# A nanobody against a DUF5615 protein

The target is a DUF5615 domain-containing protein from Betaproteobacteria. Its binding site is largely helical and faces the three loops, CDR1, CDR2 and CDR3, of a 115-residue nanobody.

Target sequence: MTYKFLIDECLWPGLVRLARDAGYPESTCVRDRGWSGTPDYRLIRHALAEDFTLVTHNAVDFRGPLGGPLGGLHTKEPIHAGLVCLVCLVSDLPMTPARQLDLFGLALQELATLPDLINQALEVIEDAAGGVTIERYAIPQ

Starting nanobody: QLQLVESGGGLVQAGGSMRLSCAASRNIIIFDVGWHRQAPGKQRELVAKIFISYITYADSVKGRFTISRDNTKNTVYLQMNSLKVEDTAVYYCAAGLPSRSEYYWGQGTQVTVSS

Co-folded model of the target and the binder:
Amino acid sequence: MTYKFLIDECLWPGLVRLARDAGYPESTCVRDRGWSGTPDYRLIRHALAEDFTLVTHNAVDFRGPLGGPLGGLHTKEPIHAGLVCLVCLVSDLPMTPARQLDLFGLALQELATLPDLINQALEVIEDAAGGVTIERYAIPQ
Amino acid sequence: QLQLVESGGGLVQAGGSMRLSCAASRNIIIFDVGWHRQAPGKQRELVAKIFISYITYADSVKGRFTISRDNTKNTVYLQMNSLKVEDTAVYYCAAGLPSRSEYYWGQGTQVTVSS
């Protein structure tokens, strides 16, 4: 099975090019599909209908707060194509496009070793000291 | 399978320049891609590697060598300037997915730097 990524509107749409170059030609973004401004509860319906793996920087509505109990929209679905979270704790400023490419590239490296991300989340976390960790877990639990 | 083919090696005078190419049989954007070298009687050593914006150089080549890539050609380059006799080695291209311990190697290209 091959991945189909949906790049959330909080991220730079140029990540679609990286996904396609990595071998996932059906990947797209919220803006290109005309879904900008769609509430998260409706966006997940689009992702489920087309088996998109959602990629986002702000995952609170989909998996709950970082380091807290799991919650949010992906926990309410019995089957989904997965969630990728790109988290940068280095500063309060938005991630640059270059940093987004770095973190998403690391995610793609890890995902290439997996058959799919069904009912899982993968998080690429850059901590305040600039260290990067990758965590993968079931959602719902 | 991933196949890697090195080219661009040969004989060059000390102080000269040379560009090596590593052509991949398919897209390698998510691979760690790099150059290693092995001089006679020595262990193979990392020269340079590239992944997205992450670039690493061996201390012995910093400031003289530049690694780059052309994603449209599935090709990674090593520009070698200010060459020294001690840069004489067989240069190998390698591409890998570190989380799988999965690495692919080219056959190598000889670089000879004469004084």

The site includes target L18, D21 and A22, along with a helical stretch from A98 to T113. Numbering runs sequentially along each chain and follows no antibody scheme. All structures and outcomes here come from computation, not from experiment. Each candidate is made from, and compared with, the working design, meaning the best so far.

## CDR1, CDR2 and the edge of CDR3

Binder I30 rests against target A22 and L108 and hydrogen-bonds to Q109 through its backbone, while binder F51 covers target G105, L106 and Q109. Is it correct to say that I30->S with F51->S outperforms the starting design?

No, it is predicted to underperform badly, with no reliable pose. Two small polar serines probably cannot replace so much nonpolar surface.

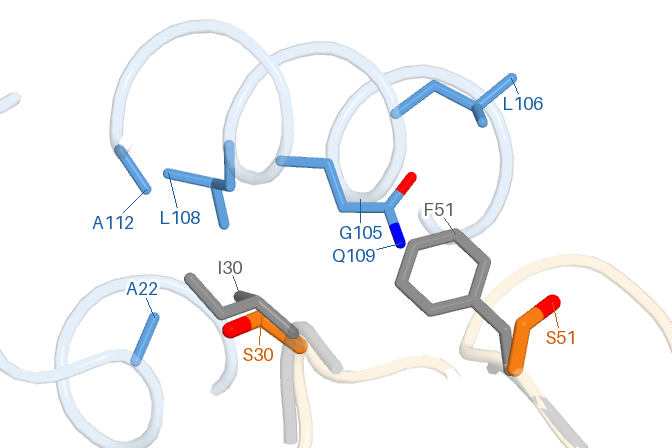
I30->S and F51->S overlaid near target A22, G105, L106, L108 and Q109, with old side chains gray, new ones orange and target residues blue. Dashes in these pictures mark polar contacts in a single prediction; only those that persist from model to model count as bonds in the text.

Binder I52 lies on target L101 and D102; binder R100 touches target T113 and hydrogen-bonds to the backbone of A112. How does I52->A with R100->E fare?

It fares far worse in the prediction and cannot be placed with confidence. The shorter side chain, the reversed charge or both could be responsible.

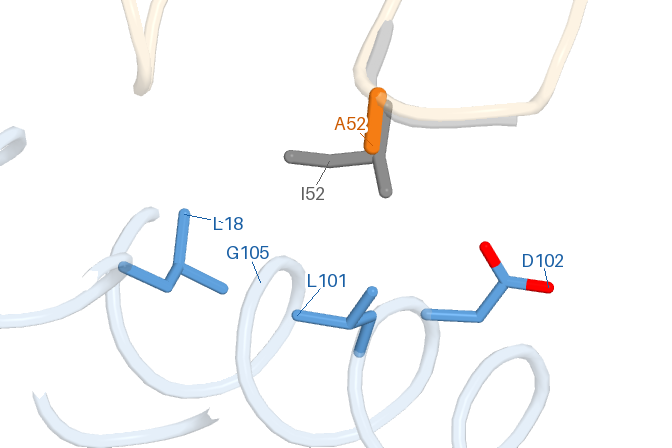
I52->A overlaid near target L18, L101, D102 and G105.

Binder I29 sits among target L18, D21 and A22, and binder S53 hydrogen-bonds to target D102. Is I29->F with S53->H deleterious?

Yes, it is predicted to be strongly deleterious, leaving the pose uncertain. Either new ring may crowd a space suited to a smaller residue.

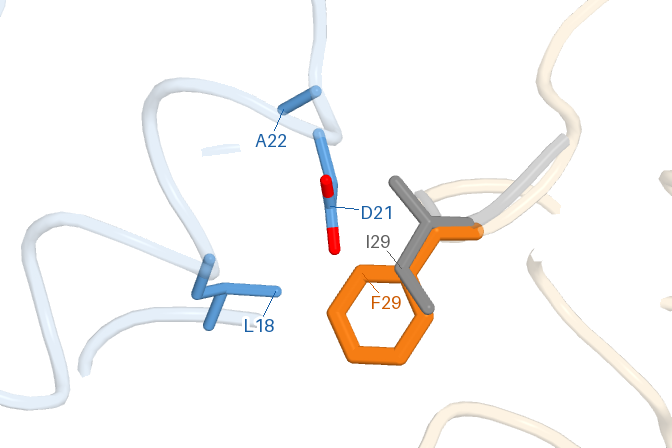
I29->F overlaid near target L18, D21 and A22.

Would you expect I52->G with R100->E, at the positions touching target L101 and D102 and target A112 and T113 respectively, to loosen the hold?

Yes, the modelled hold loosens greatly, and no dependable pose emerges. Glycine removes the isoleucine's packing surface, though its effect cannot be separated here from the charge reversal.

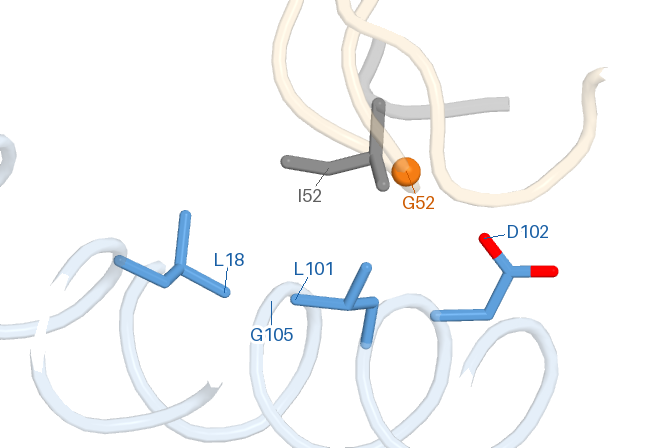
I52->G beside target L18, L101, D102 and G105.

Would F51->Y, which adds a hydroxyl to the ring lying over target G105, L106 and Q109, hurt how the binder sticks?

Yes, it is predicted to hurt a great deal. There is no trustworthy pose to inspect, but the site may lack room or a hydrogen-bond partner for the hydroxyl.

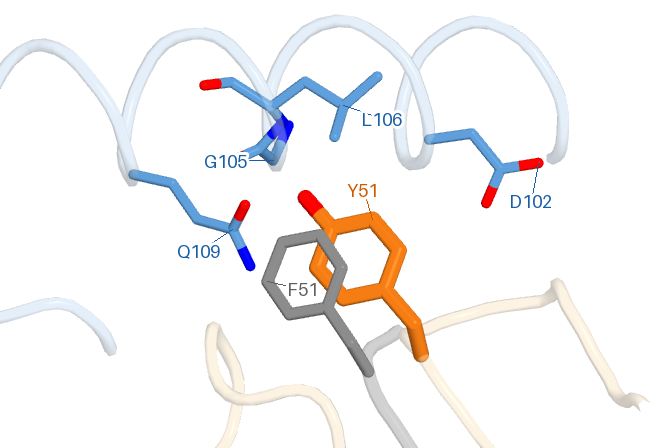
F51->Y beside target D102, G105, L106 and Q109.

If we swap in S53->K, replacing the serine that bonds to target D102, does the binder hold on any differently?

Yes, it loses much of its predicted hold, and its placement is unclear. Lysine could in principle pair with aspartate, but it may be too long for this spot. The starting sequence remains the working design.

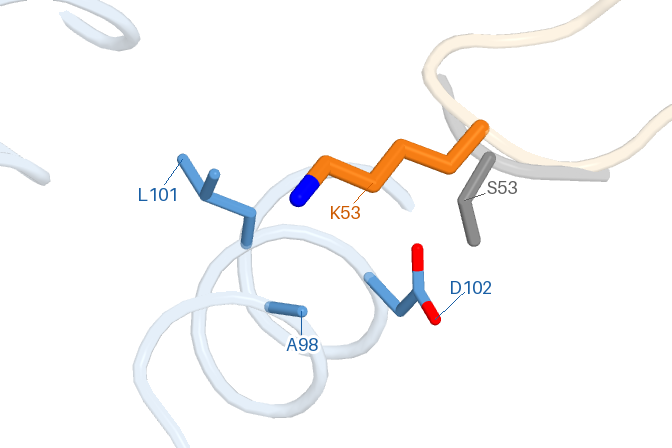
S53->K overlaid near target A98, L101 and D102.

## The helix from target D102 to T113

Binder P98 only grazes target Q109, and binder S99 only grazes target Q109, E110 and T113. Does P98->I with S99->T outperform the working design?

Yes, it is predicted to, and both substitutions carry forward. Binder I98 meets target L106, and both new residues make backbone hydrogen bonds to target Q109. Binder I30 and L97 also settle against Q109, and binder I52 against target G105. In exchange, binder D32 loses its bond to Q109 and binder Y54 leaves L106. Replacing proline frees a backbone NH and may let the loop fit better, but neither substitution can take sole credit.

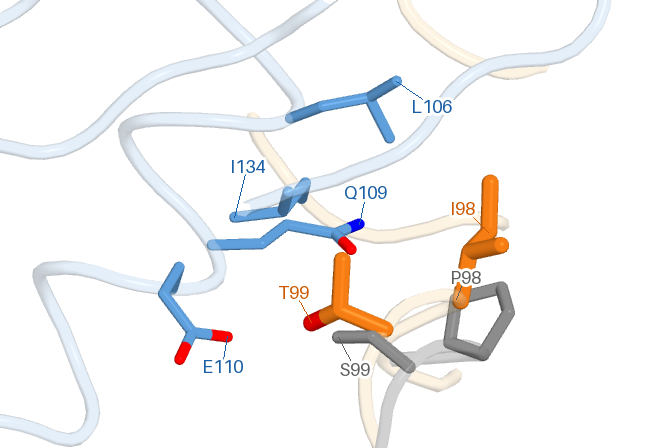
P98->I and S99->T near target L106, Q109 and E110, with the old binder overlaid on the new pose.

Binder I52 now touches target L101, D102 and G105, while binder S53 bonds to D102 through both backbone and side chain. How does I52->N with S53->Y fare?

Its computed outcome is far worse, with no convincing pose. A polar amide may suit the isoleucine's place poorly, and tyrosine may overfill the serine's.

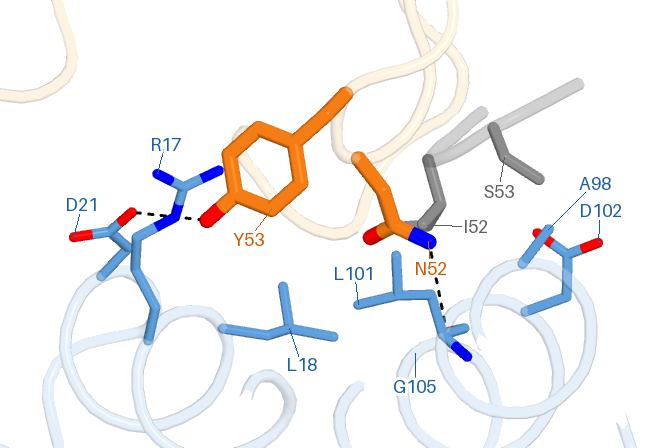
I52->N and S53->Y near target L18, A98, L101, D102 and G105.

Is I98->S deleterious, given that this isoleucine leans on target L106 and bonds to target Q109 through its backbone?

Yes, predicted binding is weaker. Serine keeps the backbone bond and adds another hydrogen bond to Q109, but the L106 contact disappears. Binder R100 also loses a salt bridge to target E110 and a hydrogen bond to target T113. The isoleucine's packing seems worth more than the added bond, perhaps because it steadies the loop.

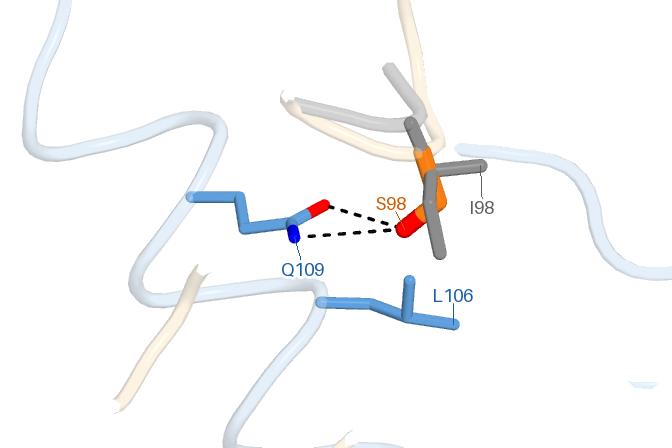
I98->S beside target L106 and Q109.

Binder Y54 now makes only glancing contact with target D102. Would you expect Y54->R to loosen the hold?

No, it tightens the predicted hold and joins the working design. The arginine forms a salt bridge with D102, although it also approaches the like charge of target R99. The gain could come from the new charge pair or from removing the tyrosine.

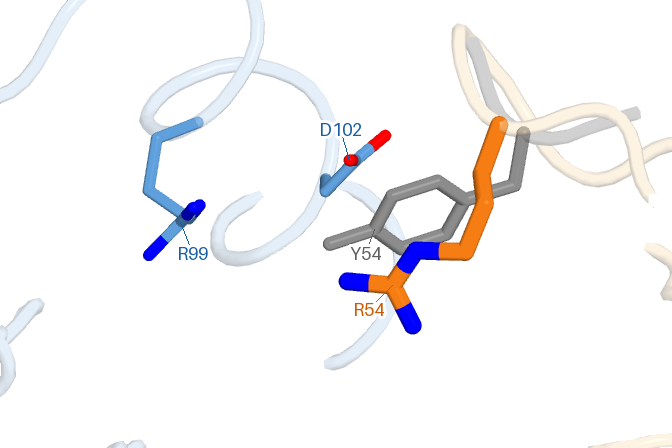
Y54->R beside target R99 and D102.

Would L97->Y, replacing a leucine that rests on target Q109, hurt how the binder sticks?

No, it is expected to help, and it is kept. Tyrosine retains the Q109 contact and extends to target A112 and T113, so its broad ring probably helps by covering more of the helix.

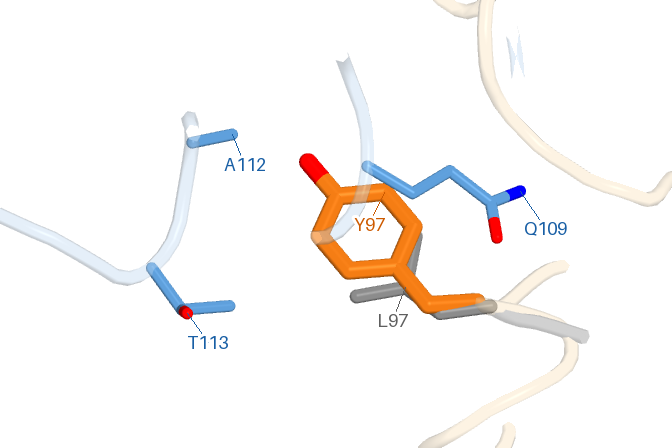
L97->Y beside target Q109, A112 and T113.

If R54->V replaces the arginine paired with target D102, does the binder hold on any differently?

Not really: the modelled hold is about the same, and the working design keeps R54. Valine scarcely reaches D102, so the salt bridge appears dispensable. The earlier gain may owe more to losing tyrosine, or repulsion from target R99 may offset the bridge.

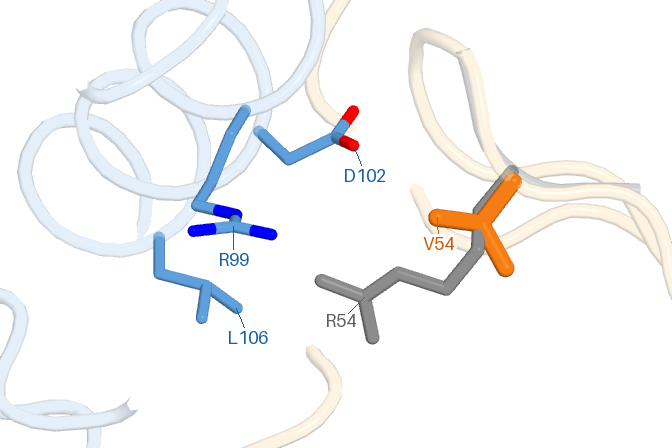
R54->V beside target R99, D102 and L106.

## The surfaces around target L18, G105 and A112

Binder I52 now nestles among target L18, L101, D102 and G105. Is it correct to say that I52->G alone outperforms the working design?

No, it is predicted to underperform by a wide margin. Glycine retains only a faint contact with D102. This isolates position 52 and suggests that its nonpolar bulk is needed against the target's leucines.

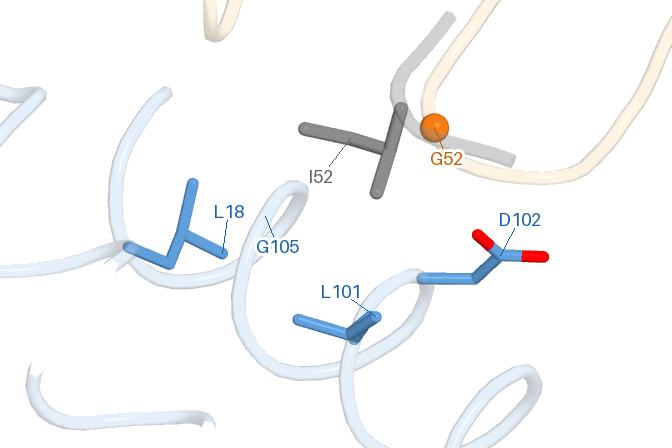
I52->G amid target L18, L101, D102 and G105.

Binder Y97 spans target Q109, A112 and T113. Binder R100 pairs with target E110 and both touches and hydrogen-bonds to T113. How does Y97->L with R100->E fare?

It is predicted to fare far worse. Leucine keeps only the Q109 contact, and glutamate hardly meets T113. Leucine has already ranked below tyrosine here, and a negative charge near target E110 probably adds to the cost.

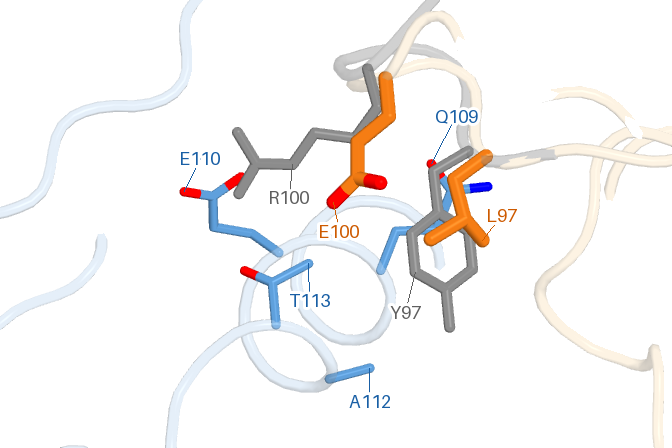
Y97->L and R100->E beside target Q109, E110, A112 and T113.

Is F51->S deleterious on its own, replacing the ring over target G105, L106 and Q109?

Yes, severely so in the prediction. Serine makes no lasting target contact. Binder I52 and S53 lose, respectively, their packing and backbone bond with target D102, and binder Y97 leaves target A112. The phenyl ring likely fills the space above the target's glycine and helps seat the surrounding loops.

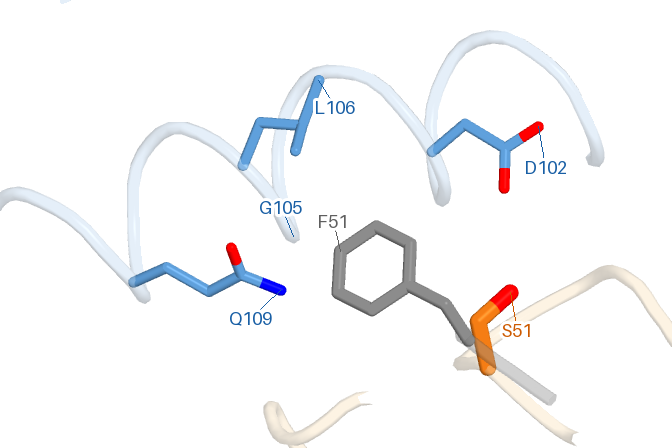
F51->S beside target D102, G105, L106 and Q109.

Would you expect Y97->Q, at the ring spanning target Q109, A112 and T113, to loosen the hold?

Yes, the computed hold loosens sharply. Glutamine touches only Q109, as leucine does, so contacts alone do not explain the size of the drop. A flexible polar chain may simply pack less well.

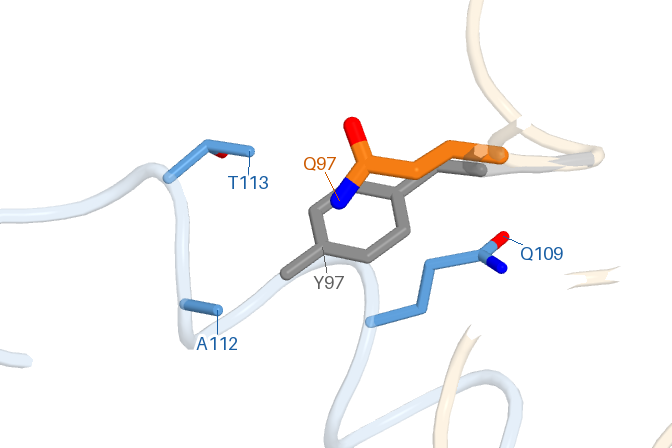
Y97->Q beside target Q109, A112 and T113.

Binder I29 still meets target L18, D21 and A22, and binder Y97 target Q109, A112 and T113. Would I29->H with Y97->I hurt how the binder sticks?

Yes, it is predicted to hurt greatly. Histidine keeps only D21 and isoleucine only Q109, although binder G96 gains a backbone hydrogen bond to Q109. Lost packing probably outweighs that bond, but each substitution's share is unknown.

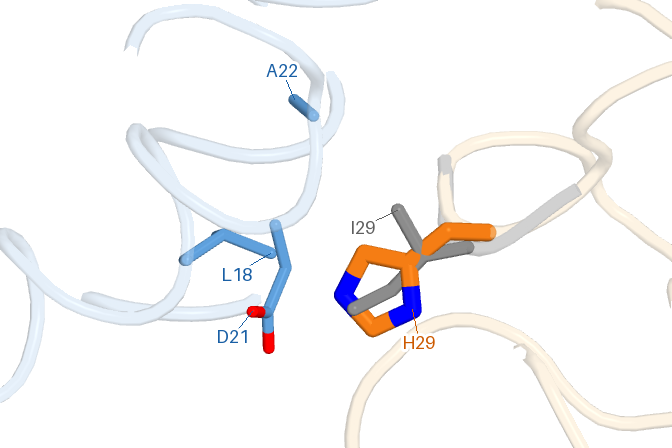
I29->H beside target L18, D21 and A22.

## The whole interface

The best design overall carries P98->I, S99->T, Y54->R and L97->Y. It is predicted to bind far better than the starting design, and its interface is modelled with confidence.

Its sequence: QLQLVESGGGLVQAGGSMRLSCAASRNIIIFDVGWHRQAPGKQRELVAKIFISRITYADSVKGRFTISRDNTKNTVYLQMNSLKVEDTAVYYCAAGYITRSEYYWGQGTQVTVSS

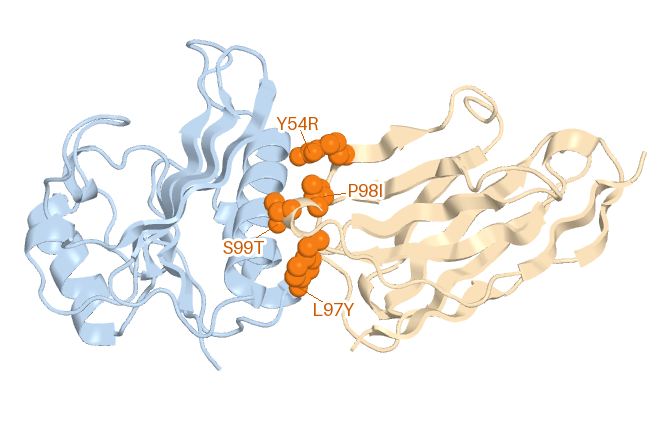
The final complex, with the target pale blue, the binder pale orange and side chains that differ from the start as orange spheres.

What does this target want from a binder? The predictions favor close nonpolar packing along its helices. In CDR2, that means phenylalanine at 51 over target G105 and L106, and isoleucine at 52 against target L18 and L101. In CDR3, it means tyrosine at 97 reaching target A112 and T113, and isoleucine at 98 on target L106, in a loop whose backbone bonds to target Q109.

They also favor a small serine at binder position 53, bonded to target D102. Binder I29, I30, T99 and R100 look worth keeping, though their evidence comes only from paired substitutions. Binder position 54 is more tolerant, with arginine and valine about equal.

The predictions disfavor shrinking the packing residues or making them polar, adding a hydroxyl to binder F51, placing a large side chain at 53 and, probably, putting a negative charge near target E110.